# Reshaping a minibinder against a hemerythrin family protein

Our starting design is a helical minibinder of 67 residues, and we cannot say with any confidence how it sits on its target, a hemerythrin family protein from Betaproteobacteria. Every structure and every verdict on binding here is predicted rather than measured.

Here is the target: MAVADCASILVSDVPRIDAQHRRLFELAATFADGGDQIRMMKSLAILCDHVKTHFREEEEMMAACGFPGLDEHRRQHGECRRMLVELLARAMTMSLDQIADEVQRLIHGWIYNHILTADCAYAVYLKAMPDRASTAPAG

And here is the starting binder: SRAAREFRRLVRRLEDMSDQEAYATVRRFMIRLGPSPAVRRRARVADPRVVLVLYFLYFLLGPDDDR

Co-folded model of the target and the binder:
Amino acid sequence: MAVADCASILVSDVPRIDAQHRRLFELAATFADGGDQIRMMKSLAILCDHVKTHFREEEEMMAACGFPGLDEHRRQHGECRRMLVELLARAMTMSLDQIADEVQRLIHGWIYNHILTADCAYAVYLKAMPDRASTAPAG
Amino acid sequence: SRAAREFRRLVRRLEDMSDQEAYATVRRFMIRLGPSPAVRRRARVADPRVVLVLYFLYFLLGPDDDR
Repeated sequence: MAVADCASILVSDVPRIDAQHRRLFELAATFADGGDQIRMMKSLAILCDHVKTHFREEEEMMAACGFPGLDEHRRQHGECRRMLVELLARAMTMSLDQIADEVQRLIHGWIYNHILTADCAYAVYLKAMPDRASTAPAG
Repeated sequence: SRAAREFRRLVRRLEDMSDQEAYATVRRFMIRLGPSPAVRRRARVADPRVVLVLYFLYFLLGPDDDR
């Protein structure tokens, strides 16, 4: 199974999560041109709220089904939070274009790949456990 | 918490504000409710870029209603 095979579909069993993924990429597009610091502030605030909401709902979904990869997934979400904190600390010395480029790389690089990995791992887990509750050992 | 609820309410209102109103609103929020005295002091004197950084640090490090 290749991670890339899941990317173009954005498939999951939760349409709300798929919609959240699409909105993250739409928000990333609002960083196309710098030039207005206050507009960038608004866009970044909205983006961060969506990222936090998205990560929380993913973790809730995975916890609800007992996904064994949940702890690693939470660790990866913490890494993304750390990357955002480091970007923001550096932003004091960056141009608006540099900030926009870093945000674009985070969204289209790390977050995109994380989404593909999570969806594929979750989908594989679900397929490996169809109706396992009804398969108690046959006598 | 009240700070987390006010934060989320603020973020949703930003989309309906002009850019200058949004900046002023975020700055007032950080001055009054920023997570530490240092953050609140910086928000008083900062230009818009610094206020943005402080706002995001508060968001990422501040109260988490969801844990």

Each mutant is made from the running best and compared with it. Mutations are always in the binder.

## D64I

We begin by replacing the loop residue Asp64, whose partners are uncertain, with isoleucine. The modelled interaction gets weaker. The mutant has no reliable placement either, so contacts cannot tell us why, and we keep the starting design.

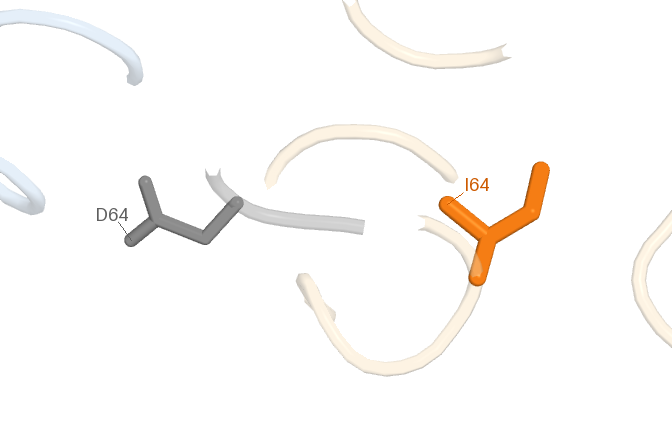
D64I, with the old binder overlaid on the new pose, the old side chain gray and the new one orange; target residues, blue in other close-ups, are too distant to draw. Throughout, dashed lines are the polar contacts of just the one model drawn; a bond that most other predictions lack is treated as absent in the text.

## Y55R+D66N

Tyr55 in helix 4 becomes arginine, and the loop residue Asp66 becomes asparagine. Neither has contacts we can trust. The pair is predicted to diminish binding. Placement remains uncertain, leaving the loss unexplained, and the starting design stays.

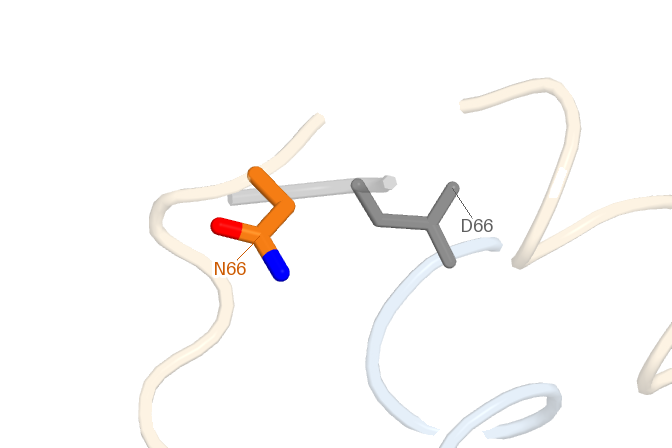
D66N, with the old binder overlaid on the new pose and no target residue near enough to draw.

## L52Y

Leu52, also in helix 4 and without dependable contacts, becomes tyrosine. The modelled interaction gets far stronger, making this the running best. The binder now has a defined seat, with Tyr52 against target Met41, Lys42 and Ala45. Its broad ring probably anchors the binder by covering the methionine, the small alanine and the lysine's hydrocarbon stem.

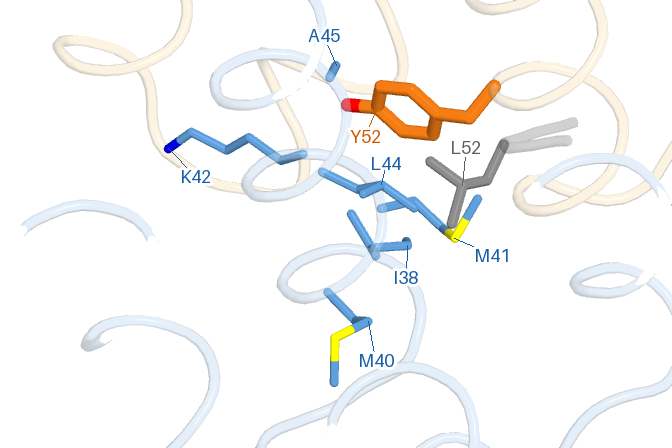
L52Y among target Ile38, Met41, Lys42, Leu44 and Ala45.

## Q20L+R49H

Gln20, which grazes target Ile38, becomes leucine, and Arg49 becomes histidine. That arginine lies against target Gln37, Met41 and Met92, hydrogen-bonding to Gln37 and the backbone of Ala91 and Met94. This mutant is expected to reduce affinity sharply, and we discard it. His49 keeps the other contacts but misses the backbone bonds, while binder Phe56 leaves target Met41. Histidine's shorter reach may contribute, though we cannot separate the mutations.

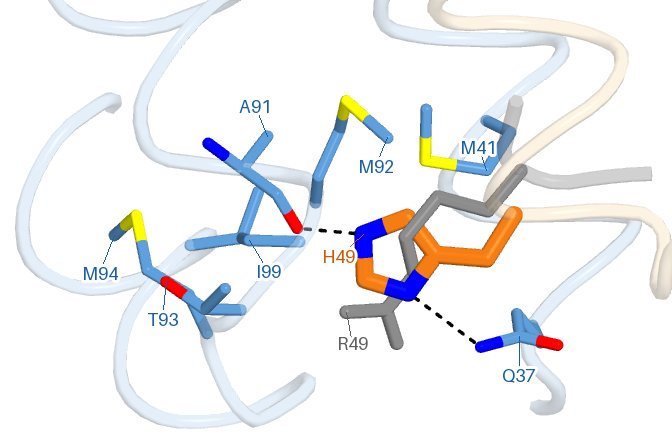
R49H beside target Gln37, Met41, Ala91, Met92 and Met94.

## Y23L+L61N

Tyr23, resting on target Ile38, becomes leucine. Leu61, against target Leu84, Val85 and Leu88, becomes asparagine. The combination is predicted to be harmful and is dropped. Leu23 keeps its partner, but Asn61 only brushes Val85. Binder Phe56 and Leu60 also lose packing, although Val53 gains some. A polar amide plausibly suits this greasy patch poorly.

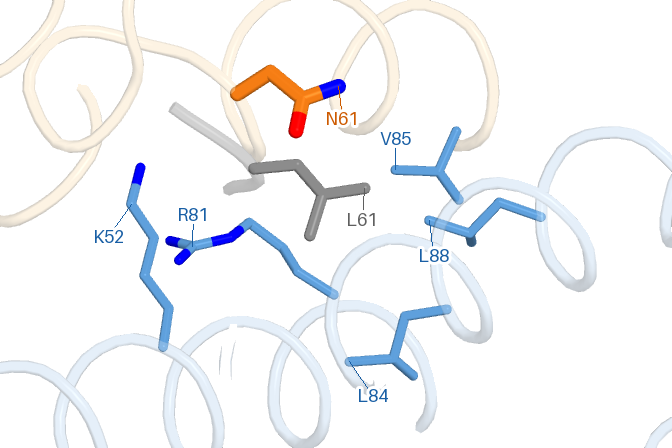
L61N near target Leu84, Val85 and Leu88.

## F56W

Phe56 sits among target Met41, Leu44, Ala45 and Leu88. What happens with tryptophan? The modelled interaction weakens, so phenylalanine stays. Trp56 touches the same residues, which offers no direct explanation; perhaps the larger ring fits less comfortably between the target's helices.

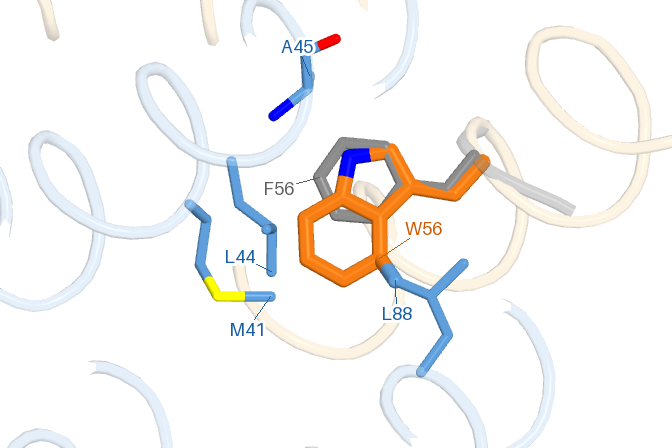
F56W among target Met41, Leu44, Ala45 and Leu88.

## V11K+R49I

Val11, touching target Asp49, becomes lysine. Arg49, bridging target Gln37 and the backbone of Ala91 and Met94, becomes isoleucine. Predicted binding is about the same, and the running best stands. Ile49 gives up that bridge but still meets target Gln37 and Met41. Lys11 forms a salt bridge with target Asp49, and binder Gly62 gains a backbone hydrogen bond to target Lys52. Gains may be offsetting losses.

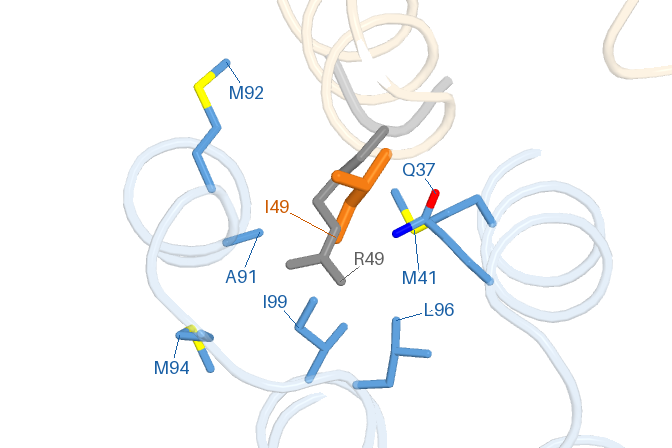
R49I with target Gln37, Met41, Ala91, Met92 and Met94.

## Q20W

Gln20, at the edge of target Ile38, now becomes tryptophan. This is expected to reduce affinity, so we leave it behind. The ring makes fuller contact with Ile38, so the contacts do not explain the loss. More packing does not guarantee a better prediction.

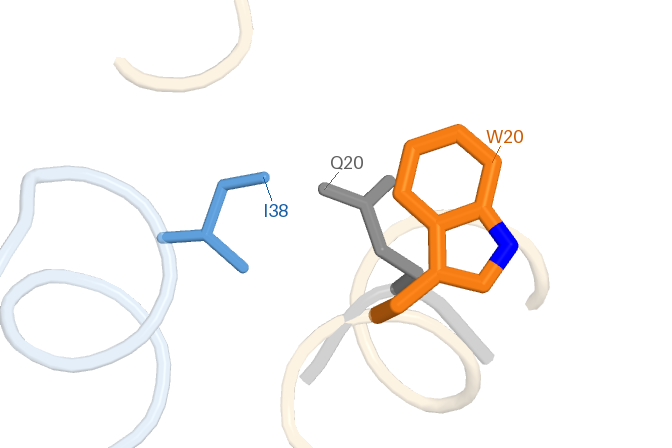
Q20W beside target Ile38.

## E15P+F56I

Glu15, which touches target Ile46 and forms a salt bridge with target Arg23, becomes proline. Phe56, among target Met41, Leu44, Ala45 and Leu88, becomes isoleucine. Together they are predicted to boost binding, and both join Tyr52 in the running best.

Pro15 keeps Ile46 without the salt bridge, and Ile56 trades target Met41 for Cys48. Binder Leu60 lets go of target Ala45 and Asp49. A compact, branched side chain may fit the groove better, but the proline could equally be responsible.

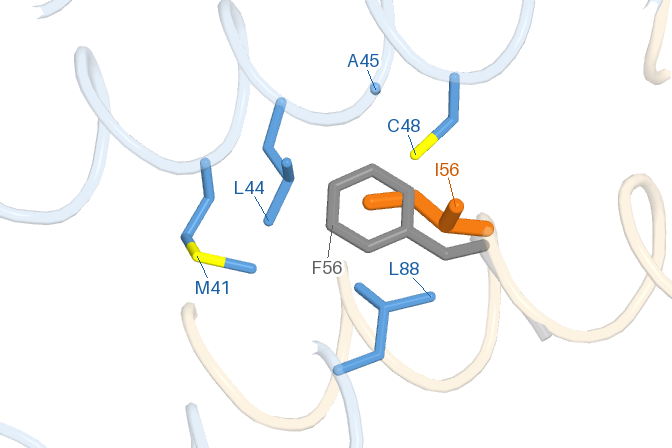
F56I among target Met41, Leu44, Ala45, Cys48 and Leu88.

## V53M+F59N

Val53, against target Met92, becomes methionine. Phe59, whose backbone hydrogen-bonds to target Lys52, becomes asparagine. The pair is predicted to be harmless, with no gain to carry forward. Both contacts survive amid shifts elsewhere, presumably because methionine remains hydrophobic and a backbone bond needs no particular side chain.

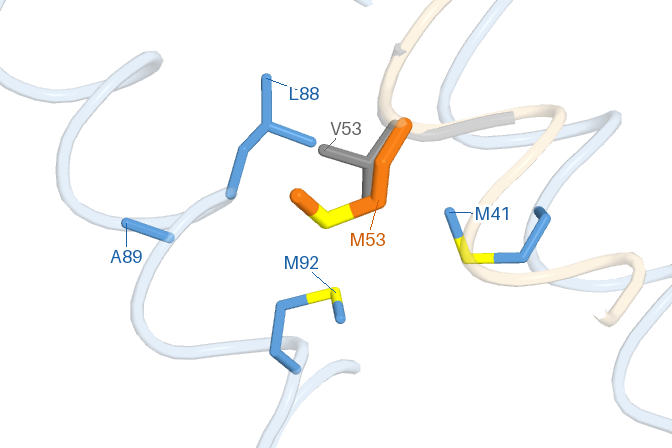
V53M near target Met41, Leu88, Ala89 and Met92.

## R49F+L61H

Arg49, with its hydrogen bonds to target Gln37, Ala91 and Met94, becomes phenylalanine. Leu61, on target Val85, becomes histidine. We get a weaker modelled interaction and keep neither. His61 holds its contact, and Phe49 covers much the same surface but makes no hydrogen bonds. That may be the cost, along with binder Leu14 and Tyr23 losing contacts, despite gains at Tyr55 and Phe59.

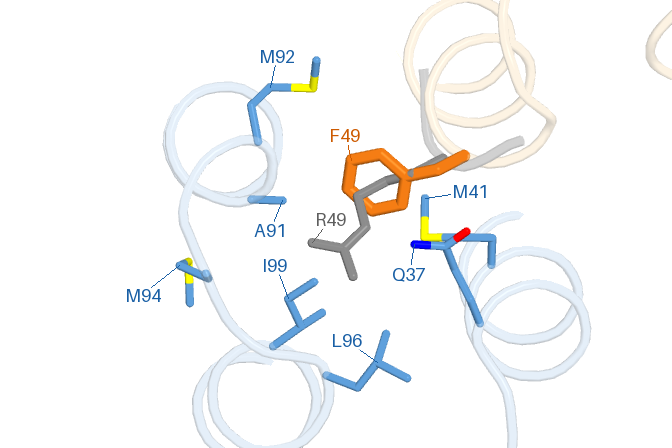
R49F beside target Gln37, Met41, Ala91, Met92 and Met94.

## R8I+L61F

Arg8, near the similarly charged target Lys52, becomes isoleucine, while Leu61, on target Val85, becomes phenylalanine. Expected affinity hardly moves, so the running best is unchanged. Ile8 has no lasting partner. Phe61 spreads over target Cys48, Arg81, Leu84, Val85 and Leu88, with a backbone hydrogen bond to Arg81. This patch seems to have room for a hydrophobic ring, though R8I could mask any benefit.

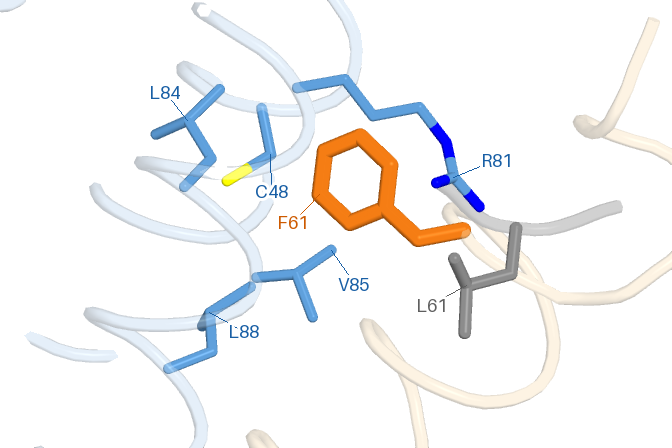
L61F among target Cys48, Arg81, Leu84, Val85 and Leu88.

## L57Q+G62E

Leu57, lying on target Val85 and Leu88, becomes glutamine. Gly62, bonded through its backbone to target Lys52, becomes glutamate. The modelled interaction holds roughly steady, and neither mutation is adopted. Gln57 merely skims Leu88, Glu62 finds no stable partner, and binder Leu14 loses contacts. New packing by binder Tyr55 and Leu60 may compensate.

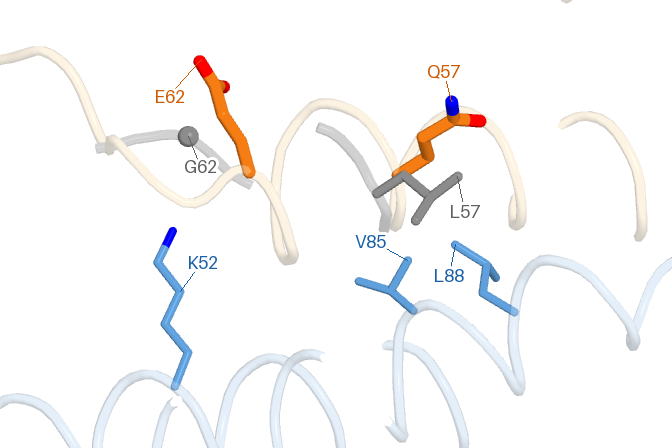
L57Q+G62E with target Lys52, Val85 and Leu88.

## R49M+Y52I

Arg49, hydrogen-bonded to target Gln37, Ala91 and Met94, becomes methionine. Tyr52, covering target Met41, Lys42 and Ala45, becomes isoleucine. This is predicted to diminish binding greatly, and we set it aside. Met49 touches target Gln37, Ile38, Met41 and Leu96 without hydrogen bonds, and Ile52 reaches only Met41. Given what L52Y does alone, losing the ring is a likely cause, though losing arginine may add to it.

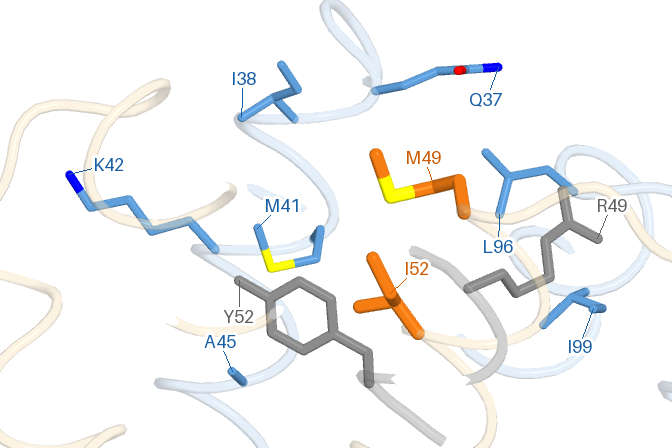
R49M+Y52I with target Gln37, Ile38, Met41, Lys42, Ala45 and Leu96.

## I56R+R67Y

Ile56, nestled among target Leu44, Ala45, Cys48 and Leu88, becomes arginine. The terminal Arg67, with no regular partner, becomes tyrosine. The modelled interaction gets far weaker, so the running best stays. The binder can no longer be placed reliably, most likely because a long, charged side chain is costly to bury in that hydrophobic groove, although I56R is not tested alone.

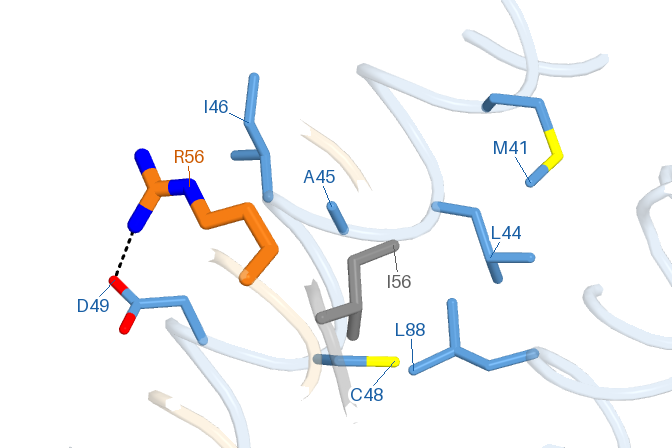
I56R with target Leu44, Ala45, Cys48, Asp49 and Leu88.

## Q20E

Gln20, in glancing contact with target Ile38, becomes glutamate. The mutation is predicted to be harmless but no improvement, and is not kept. Glu20 touches Ile38 just as lightly, and binder Leu60 picks up target Asp49. This peripheral position apparently accepts a polar side chain of similar size.

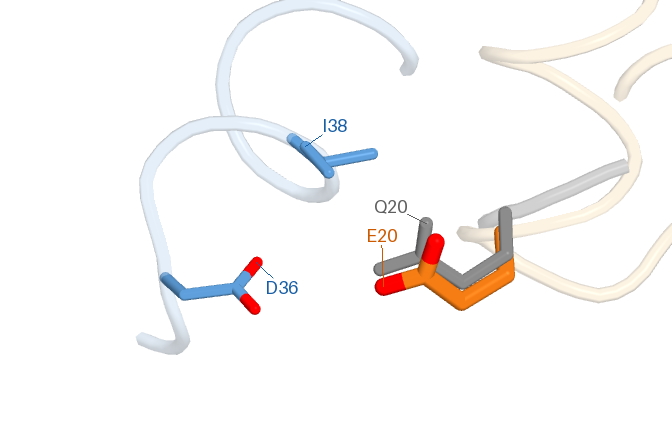
Q20E near target Asp36 and Ile38.

## R8N

Arg8, whose positive charge lies close to target Lys52, becomes asparagine. Expected affinity falls steeply, and arginine stays. The binder loses its dependable placement, which the contacts do not explain. Since isoleucine is tolerated here alongside L61F, the charge may be dispensable; perhaps asparagine, a poor helix former, unsettles helix 1.

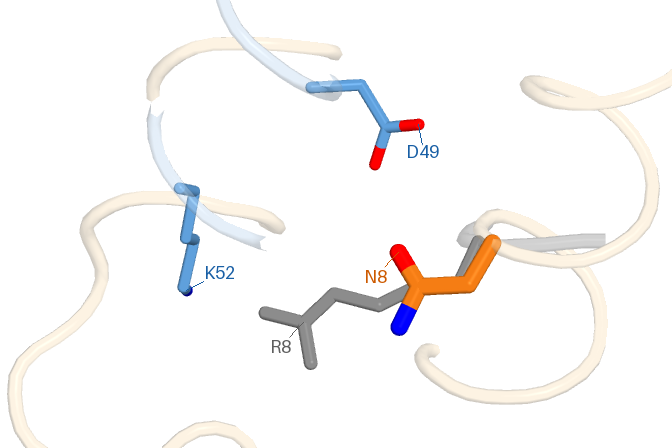
R8N, with the mutant overlaid on the earlier design's pose, near target Asp49 and Lys52.

## R12M+D47Q

Arg12, close to the likewise positive target Arg56, becomes methionine. The loop residue Asp47, brushing target Gln37, becomes glutamine. Predicted binding stays about level, and we retain the running best. Met12 has no consistent contact, Gln47 still brushes Gln37, and binder Arg8 gains a salt bridge to target Asp49. Neither replaced side chain appears essential here.

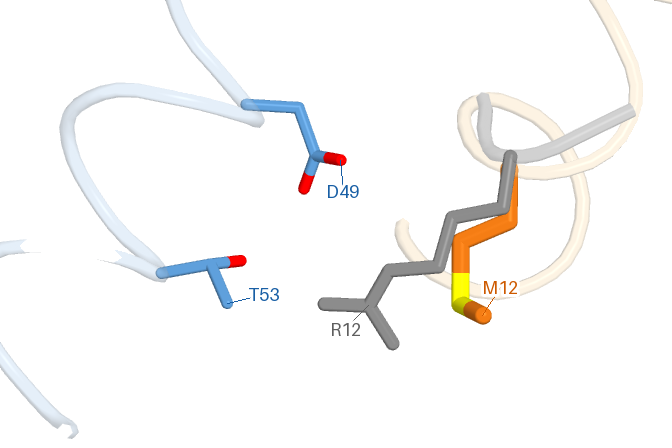
R12M near target Asp49 and Thr53.

## F7R+F59I

Phe7, with no persistent target contact, becomes arginine. Phe59, with its backbone bond to target Lys52, becomes isoleucine. The pair is predicted to be helpful and gives us a new running best. Ile59 keeps that bond and adds packing against target Asp49, while binder Tyr55 settles onto target Ala45. Arg7 lies near target Lys52, hardly an attractive pairing. Closer seating of helix 4 may explain the gain, but neither mutation can take sole credit.

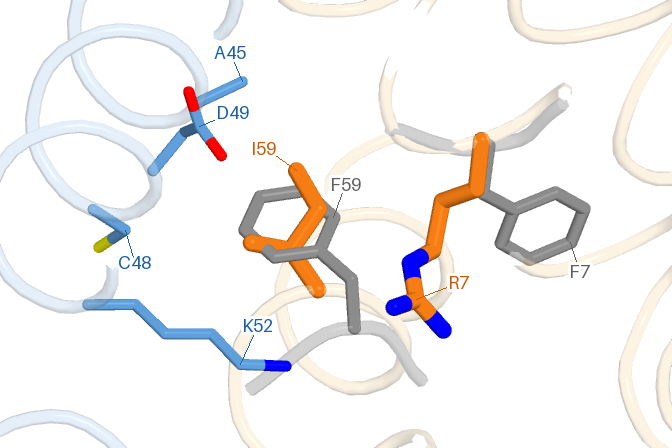
F7R+F59I with target Ala45, Cys48, Asp49 and Lys52.

## F7R+E15P+L52Y+F56I+F59I

These mutations together make the best design overall. Its modelled interaction is far stronger than the starting design's, and its interface is predicted with confidence.

Here is its sequence: SRAARERRRLVRRLPDMSDQEAYATVRRFMIRLGPSPAVRRRARVADPRVVYVLYILYILLGPDDDR

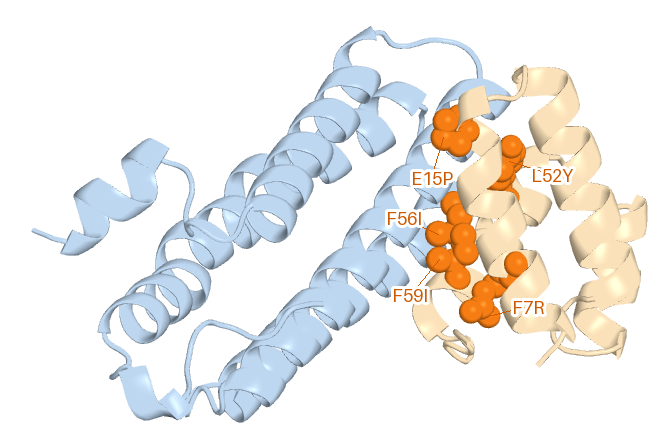
The whole final complex, with the target pale blue, the binder pale orange and side chains that differ from the start as orange spheres.

## What this target wants

The predictions favor a largely hydrophobic helix 4 laid along the target helices carrying Met41 and Leu88. The clearest preference is tyrosine at binder position 52, covering target Met41, Lys42 and Ala45. Position 56 appears to suit a compact hydrophobic residue such as isoleucine, and position 61 a nonpolar one such as leucine or phenylalanine. At position 49, arginine reaches backbone hydrogen bonds that no tested replacement makes, although isoleucine is tolerated alongside V11K. Arg7, Pro15, Ile56 and Ile59 in the binder are supported only as members of pairs.

Around this core, binder Leu14 and Pro15 cover target Ile46, and complementary charges line the rim: binder Arg12 pairs with target Asp49, binder Asp19 with target Arg39 and Lys42, and binder Asp64 and Asp66 with target Arg56.

The predictions disfavor tryptophan at binder positions 20 and 56, and asparagine at 8. Paired mutants also caution against a charge at 56, polar residues at 61 and giving up the ring at 52.